Student: The target is adenylate kinase from Hyphomicrobiales.

Target sequence: MFPPLPARWVIIGNSGSGKSTLAERLGQTLQRPVYDLDLVHWHPDGRKRDEADAKARVAAIAASDAWIIEGVYGWLAEVALVRATRLIWLDIPWDECRAGLLARGLRRGMTPSDQSDLLAWALEYWTRATSSSFMGHERLYLAFTGERAHLRARGDVAAFVP

Starting binder: MARLSEAELERRRAERRERQKKRLEEFAAEYGLPPELVAALRKEIDDDDGDLPGGGIFFILENNL

All structures and binding effects here are computed predictions, so experiments might show something different.

What does the double swap Gly50Tyr/Asp51Asn do to the starting binder?

Tutor: It is predicted to leave binding about the same, so the start remains the incumbent. In the binder's loop, Gly50 makes backbone hydrogen bonds to target Trp121 and Arg128, while Asp51 bonds to Thr130 and Ser132. Afterward the binder shifts: Tyr50 rests against target Arg128 and Thr130, and Asn51 takes over the bond to Trp121. Gains and losses may roughly cancel.

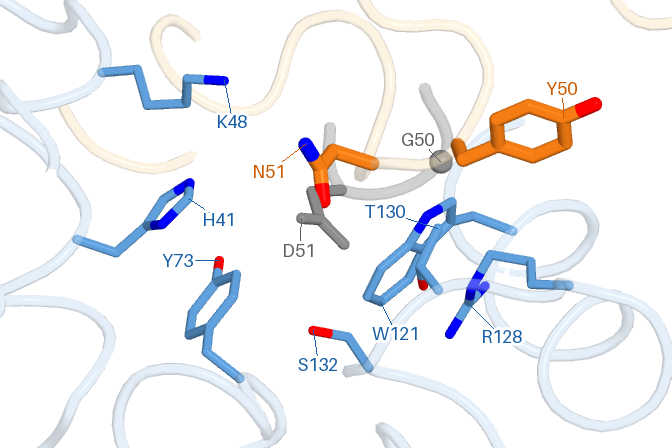
Gly50Tyr/Asp51Asn, with old side chains in gray, new ones in orange, and target residues including Trp121, Arg128 and Thr130 in blue. Dashes in these pictures mark polar contacts in a single prediction; the text goes by what most predictions agree on, which may be fewer bonds.

Student: What about Leu41Asn, in the second helix?

Tutor: That swap is predicted to diminish binding, and the incumbent stays. Leu41 lies against target Gly46 and Arg47, whereas the asparagine design has no reliable placement. A shorter, polar side chain probably cannot replace leucine's nonpolar packing.

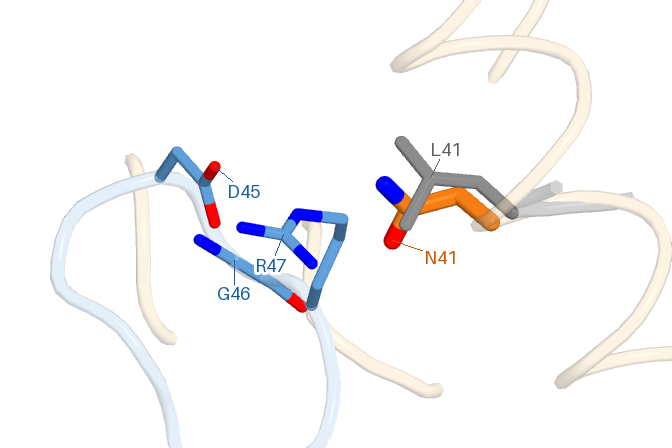
Leu41Asn beside target Asp45, Gly46 and Arg47.

Student: And Phe58Leu, in the third helix?

Tutor: It is predicted to boost binding, making this design the incumbent. Phe58 only grazes target Gly109 and Asp114, while leucine settles against Met110 and Asp114. Its smaller, branched shape seems to fit here better than a flat ring, even though binder Pro53, Ile60 and Leu61 lose contacts with target Trp42, Pro44 and Asp45, respectively.

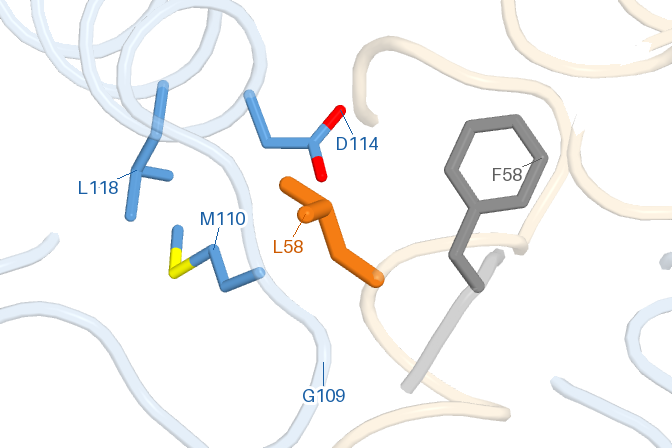
Phe58Leu with target Gly109, Met110, Asp114 and Leu118.

Student: With Leu58 in place, how does Arg23Glu fare?

Tutor: The charge reversal is predicted to diminish binding, so arginine stays. From the first helix, Arg23 forms a salt bridge with target Asp114 and a hydrogen bond to the backbone of Gly109. Glutamate instead puts negative charge near target Asp114 and Asp117. The likely repulsion and lost bonds appear to outweigh new contacts from the binder's loop to target His41 and Lys48.

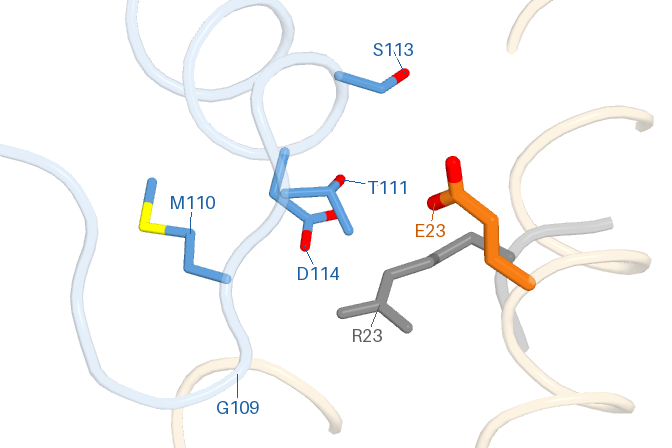
Arg23Glu near target Gly109, Ser113 and Asp114.

Student: What happens with Ala40Trp?

Tutor: Binding is predicted to diminish, and the swap is dropped. Ala40, in the second helix, just brushes target Arg47. With tryptophan, no dependable bound arrangement emerges. There may be too little room for the large ring, though no specific clash is established.

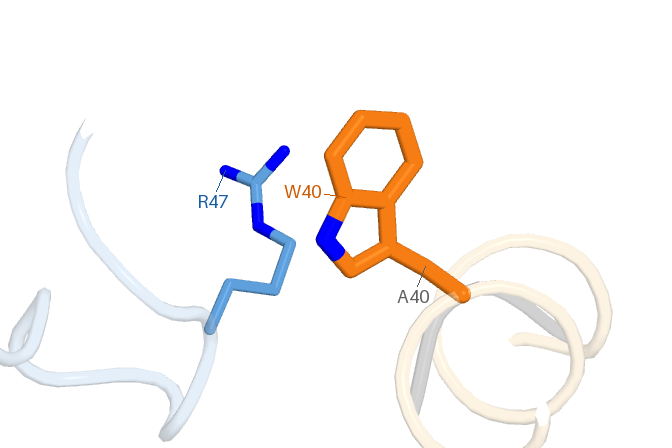
Ala40Trp next to target Arg47.

Student: How about Leu52His, in the loop?

Tutor: Predicted binding is essentially unchanged, and the incumbent keeps leucine. Leu52 contacts target Trp42 and Trp121. Histidine still meets Trp42, reaches Lys48 and makes a backbone hydrogen bond to Trp121. This looks like an even trade of some nonpolar packing for more polar contact.

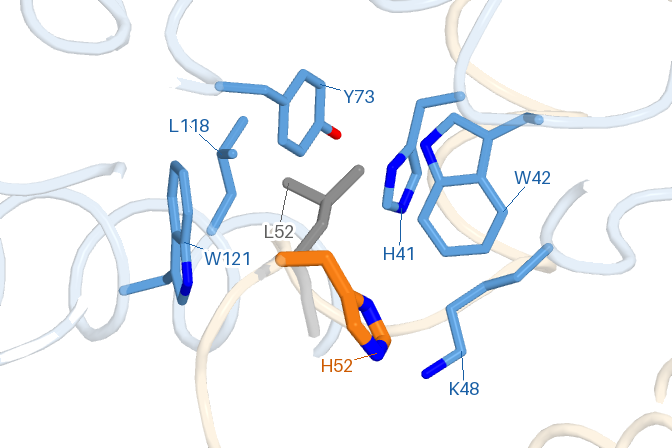
Leu52His among target Trp42, Lys48 and Trp121.

Student: What does Phe59Val do in the third helix?

Tutor: This swap is predicted to boost binding, and it joins Leu58 in the new incumbent. Phe59 sits against target Asp38, Leu39 and Trp42; valine keeps Trp42 and picks up Gly46. Binder Glu62 also gains a salt bridge with target Arg107, and binder Leu65 a backbone hydrogen bond to Arg108. A compact nonpolar group may let this end of the binder seat more closely.

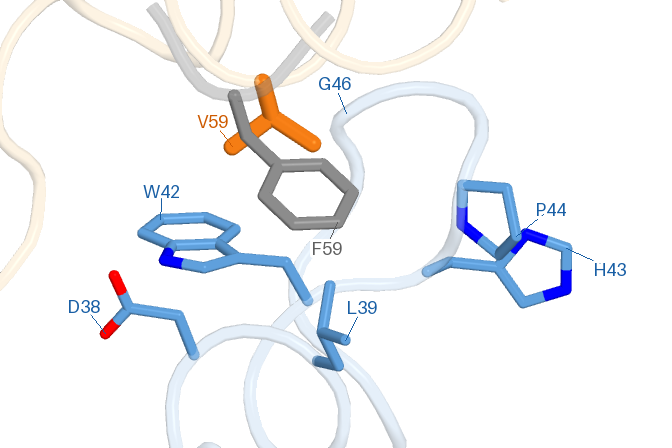
Phe59Val with target Asp38, Leu39, Trp42 and Gly46.

Student: And the pair Glu44Leu/Val59Asp?

Tutor: Together they are predicted to diminish binding sharply, so neither is kept. In the incumbent, Glu44 of the second helix touches target Arg47 and hydrogen-bonds to the backbone of Lys48, while Val59 covers target Trp42 and Gly46. The new design cannot be placed with confidence. Leucine's side chain cannot make that bond, and aspartate brings charge to a nonpolar contact, so either could be responsible.

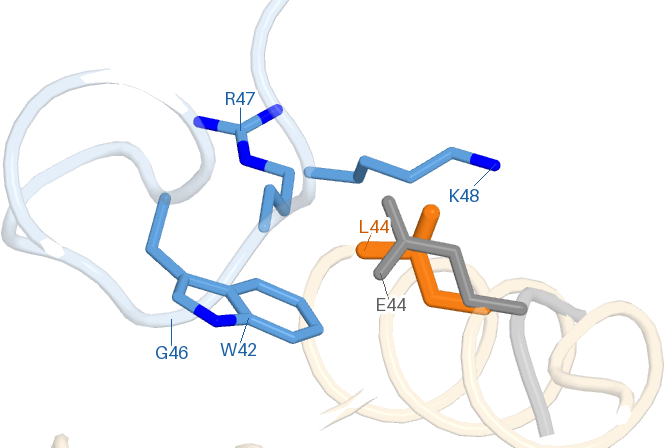
Glu44Leu, overlaid on the earlier design's pose, near target Arg47 and Lys48.

Student: What comes of Glu44Asp/Gly54Ile?

Tutor: This design is predicted to boost binding greatly and becomes the incumbent. Asp44 rests against target Lys48, giving up glutamate's hydrogen bond and Arg47 contact. In the loop, Gly54 has no lasting partner, but Ile54 lies against target Asp114 and Asp117. Binder Arg19 and Gln20 gain hydrogen bonds to target Ser113 and Asp117, while some contacts go, including binder Arg13's salt bridge with Glu124. Isoleucine plausibly fills unused space, but neither swap can take the credit alone.

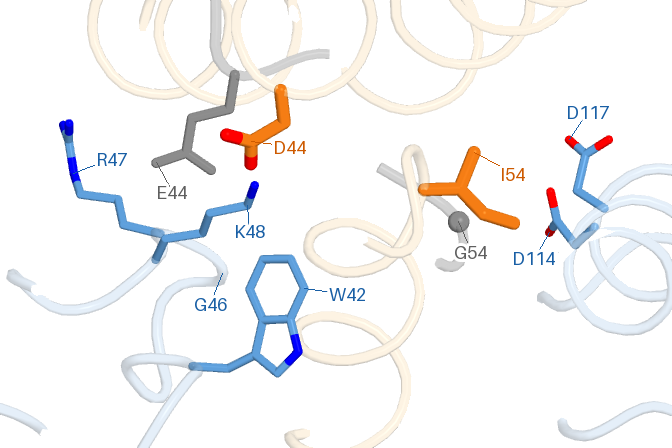
Glu44Asp/Gly54Ile with target Arg47, Lys48, Asp114 and Asp117.

Student: Starting from that design, what does Leu41Thr do?

Tutor: It is predicted to diminish binding severely, so leucine remains. Here Leu41 only skims target Gly46, and threonine makes no consistent contact. That small difference hardly explains the result, but the hydrogen bonds from binder Arg19 and Gln20 also disappear. Since asparagine is unfavorable too, leucine may help support the binder's own shape.

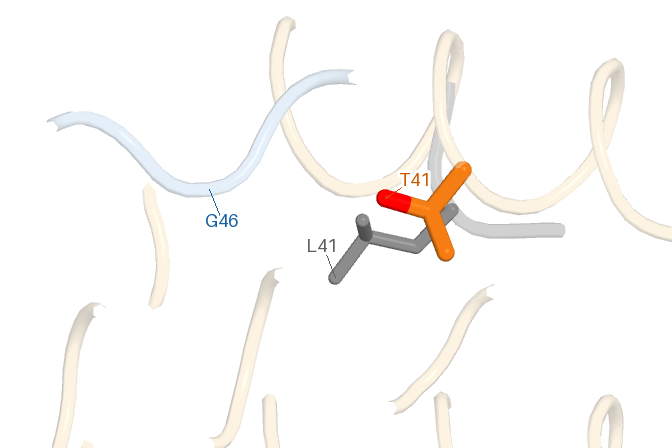
Leu41Thr beside target Gly46.

Student: How does Leu61Met compare with the incumbent?

Tutor: Binding is predicted to diminish greatly, and Leu61 stays. From the third helix, leucine covers target Gly109 and Met110. Methionine keeps Gly109 and adds a backbone hydrogen bond to Arg108, but loses Met110. Binder Ile54 also parts from target Asp117, and binder Arg19 from Ser113. Leucine's branched shape may matter as much as its nonpolar character.

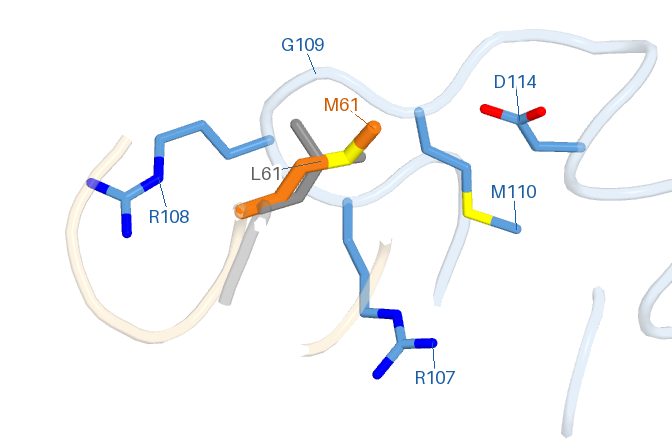
Leu61Met against target Arg108, Gly109 and Met110.

Student: What about Gly56Arg, in the same helix?

Tutor: The swap is predicted to diminish binding steeply and is set aside. Gly56 lightly touches target Trp42 and Gly46. Arginine finds no stable partner, the binder repositions, and its Arg19 and Gln20 lose their hydrogen bonds. The incumbent's fit may depend on having no side chain here.

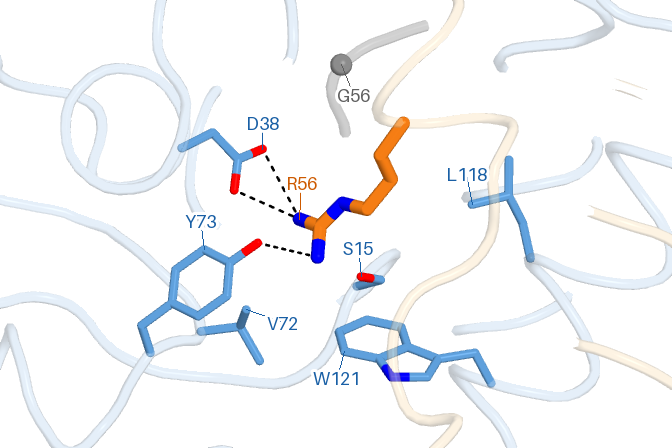
Gly56Arg, with the old binder overlaid on the new pose, near target Asp38, Tyr73 and Trp121.

Student: And Asn64Asp, in the binder's tail?

Tutor: It is predicted to diminish binding substantially, leaving the incumbent in place. Asn64 hydrogen-bonds to target Arg108. Aspartate might seem a natural partner for arginine, yet it holds no persistent contact, and binder Arg19 loses its bond to target Ser113. These changes do not fully explain so large an effect.

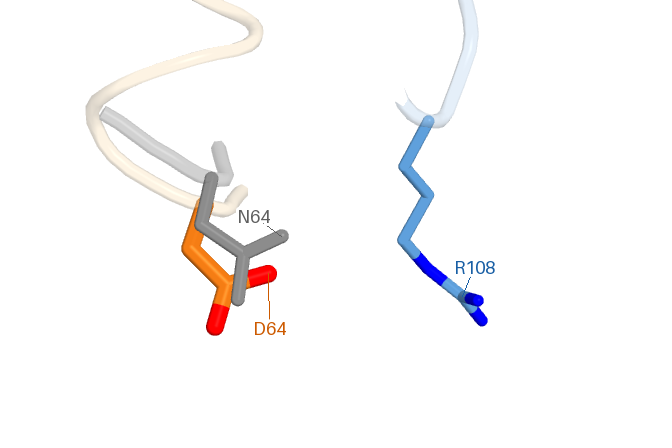
Asn64Asp near target Arg108.

Student: What is the effect of Arg23Met?

Tutor: Methionine is predicted to diminish binding sharply, so Arg23 is retained. Arginine bonds to target Asp114 and the Gly109 backbone; without it, the design has no trustworthy bound position. Methionine is long but uncharged. Taken with the glutamate result, this suggests that the site needs arginine's positive, hydrogen-bonding tip.

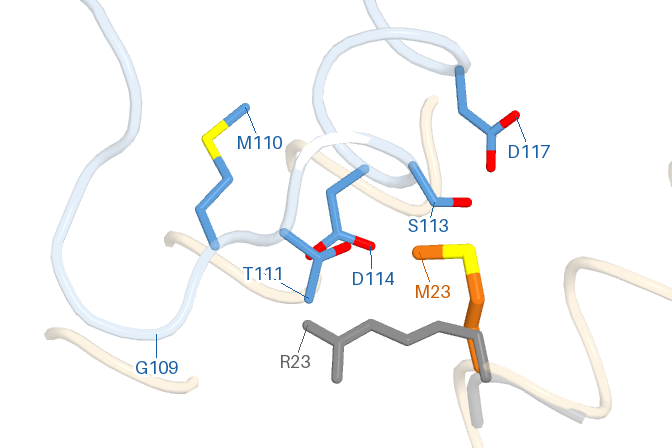
Arg23Met, overlaid on the earlier design's pose, with target Gly109, Asp114 and Asp117.

Student: How does Arg16Lys/Gly50Phe turn out?

Tutor: The pair is predicted to diminish binding heavily, and the incumbent stands. Arg16, in the first helix, forms a salt bridge with target Glu124, and Gly50 makes a backbone hydrogen bond to target Trp121. The new design's placement is too uncertain to assign contacts. Lysine's shorter reach or the loss of glycine's flexibility could matter, although the earlier design containing Tyr50 cautions against simply blaming the ring.

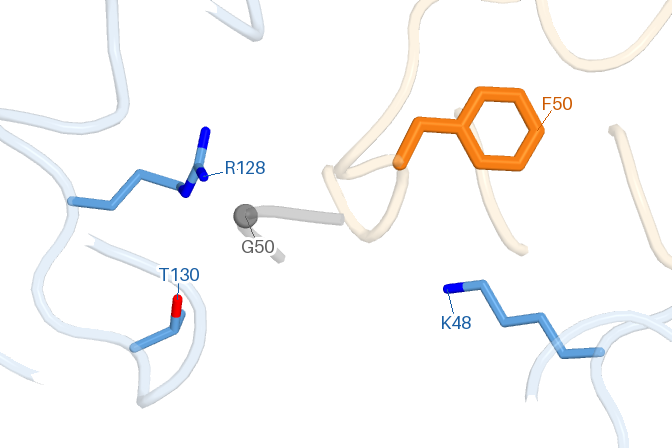
Gly50Phe, overlaid on the earlier design's pose, near target Lys48, Arg128 and Thr130.

Student: What about Asp44Glu/Gly56Met?

Tutor: Binding is predicted to diminish greatly, so neither swap carries forward. Glu44 keeps aspartate's contact with target Lys48 and adds a salt bridge. Met56 meets target Met110 and Leu118, away from glycine's neighbors Trp42 and Gly46. The binder moves, however, and its Arg19 and Gln20 lose their hydrogen bonds. That resembles Gly56Arg and hints at trouble with bulk at position 56, though the two swaps are not separated.

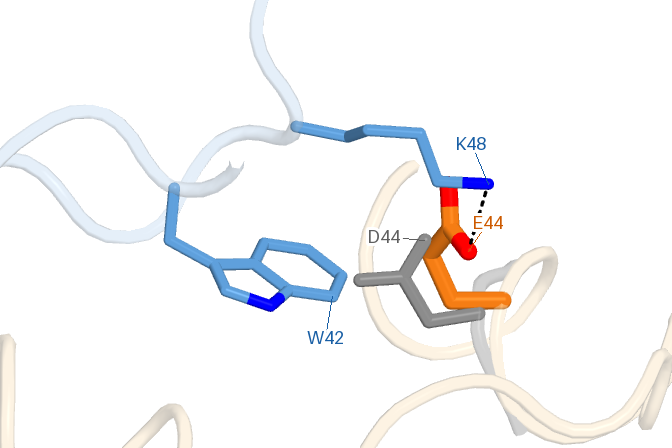
Asp44Glu beside target Trp42 and Lys48.

Student: And Val59His?

Tutor: It is predicted to diminish binding strongly, and valine stays. Val59 nestles against target Trp42, Pro44 and Gly46; histidine exchanges Gly46 for Leu39. The second helix gains contacts, but binder Asp49 loses its salt bridge with target Lys48, and binder Arg19 its bond to Ser113. As with phenylalanine, a ring seems to suit this spot less well than valine.

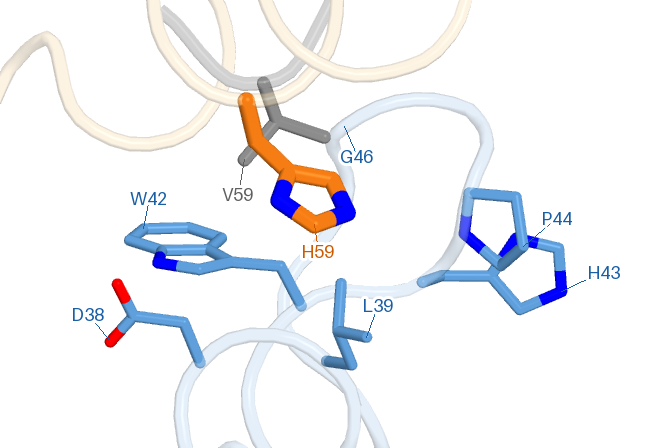
Val59His among target Leu39, Trp42, Pro44 and Gly46.

Student: Which design comes out best overall?

Tutor: The one carrying Glu44Asp/Gly54Ile/Phe58Leu/Phe59Val. Together these swaps are predicted to boost binding greatly over the start, and the interface is modelled with confidence.

Its sequence is: MARLSEAELERRRAERRERQKKRLEEFAAEYGLPPELVAALRKDIDDDDGDLPIGGILVILENNL

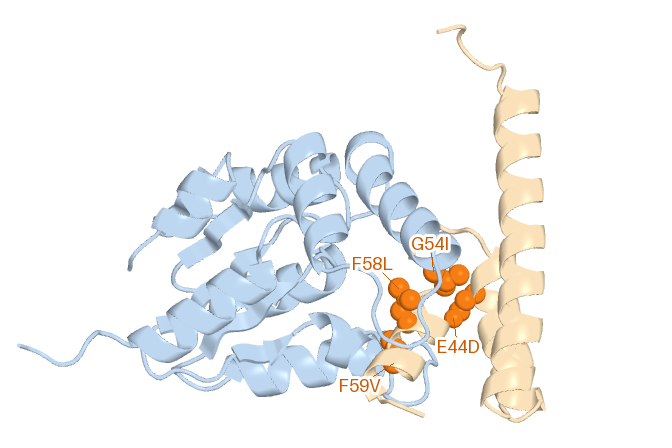
The whole final complex, with the target in pale blue, the binder in pale orange, and the side chains of Glu44Asp/Gly54Ile/Phe58Leu/Phe59Val as orange spheres.

Student: So what does this target want from a binder?

Tutor: The predictions favor positive and hydrogen-bonding side chains along the binder's first helix. Arg16, Arg19 and Arg23 pair with target Glu124, Asp117 and Asp114, respectively, and Gln20 also bonds to Asp117. Elsewhere the charges reverse: binder Asp44, Asp49 and Asp51 gather around target Lys48, and binder Glu62 pairs with Arg107. Neutral Asn64 is preferred opposite target Arg108.

They also favor branched nonpolar side chains: Val59 on target Trp42, Pro44 and Gly46, Leu61 on target Gly109 and Met110, and leucine at binder positions 41 and 58. Ile54 covers target Asp114 and Asp117, though its benefit appears only alongside Asp44. Leu52 meets target Leu118 and Trp121, with histidine tolerated there in an earlier design.

They argue against removing the positive charge at binder position 23, putting small polar residues at 41 or methionine at 61, adding bulk at 40 or 56, and placing rings at 59. A new local contact is worth judging by what it does to the rest of the interface.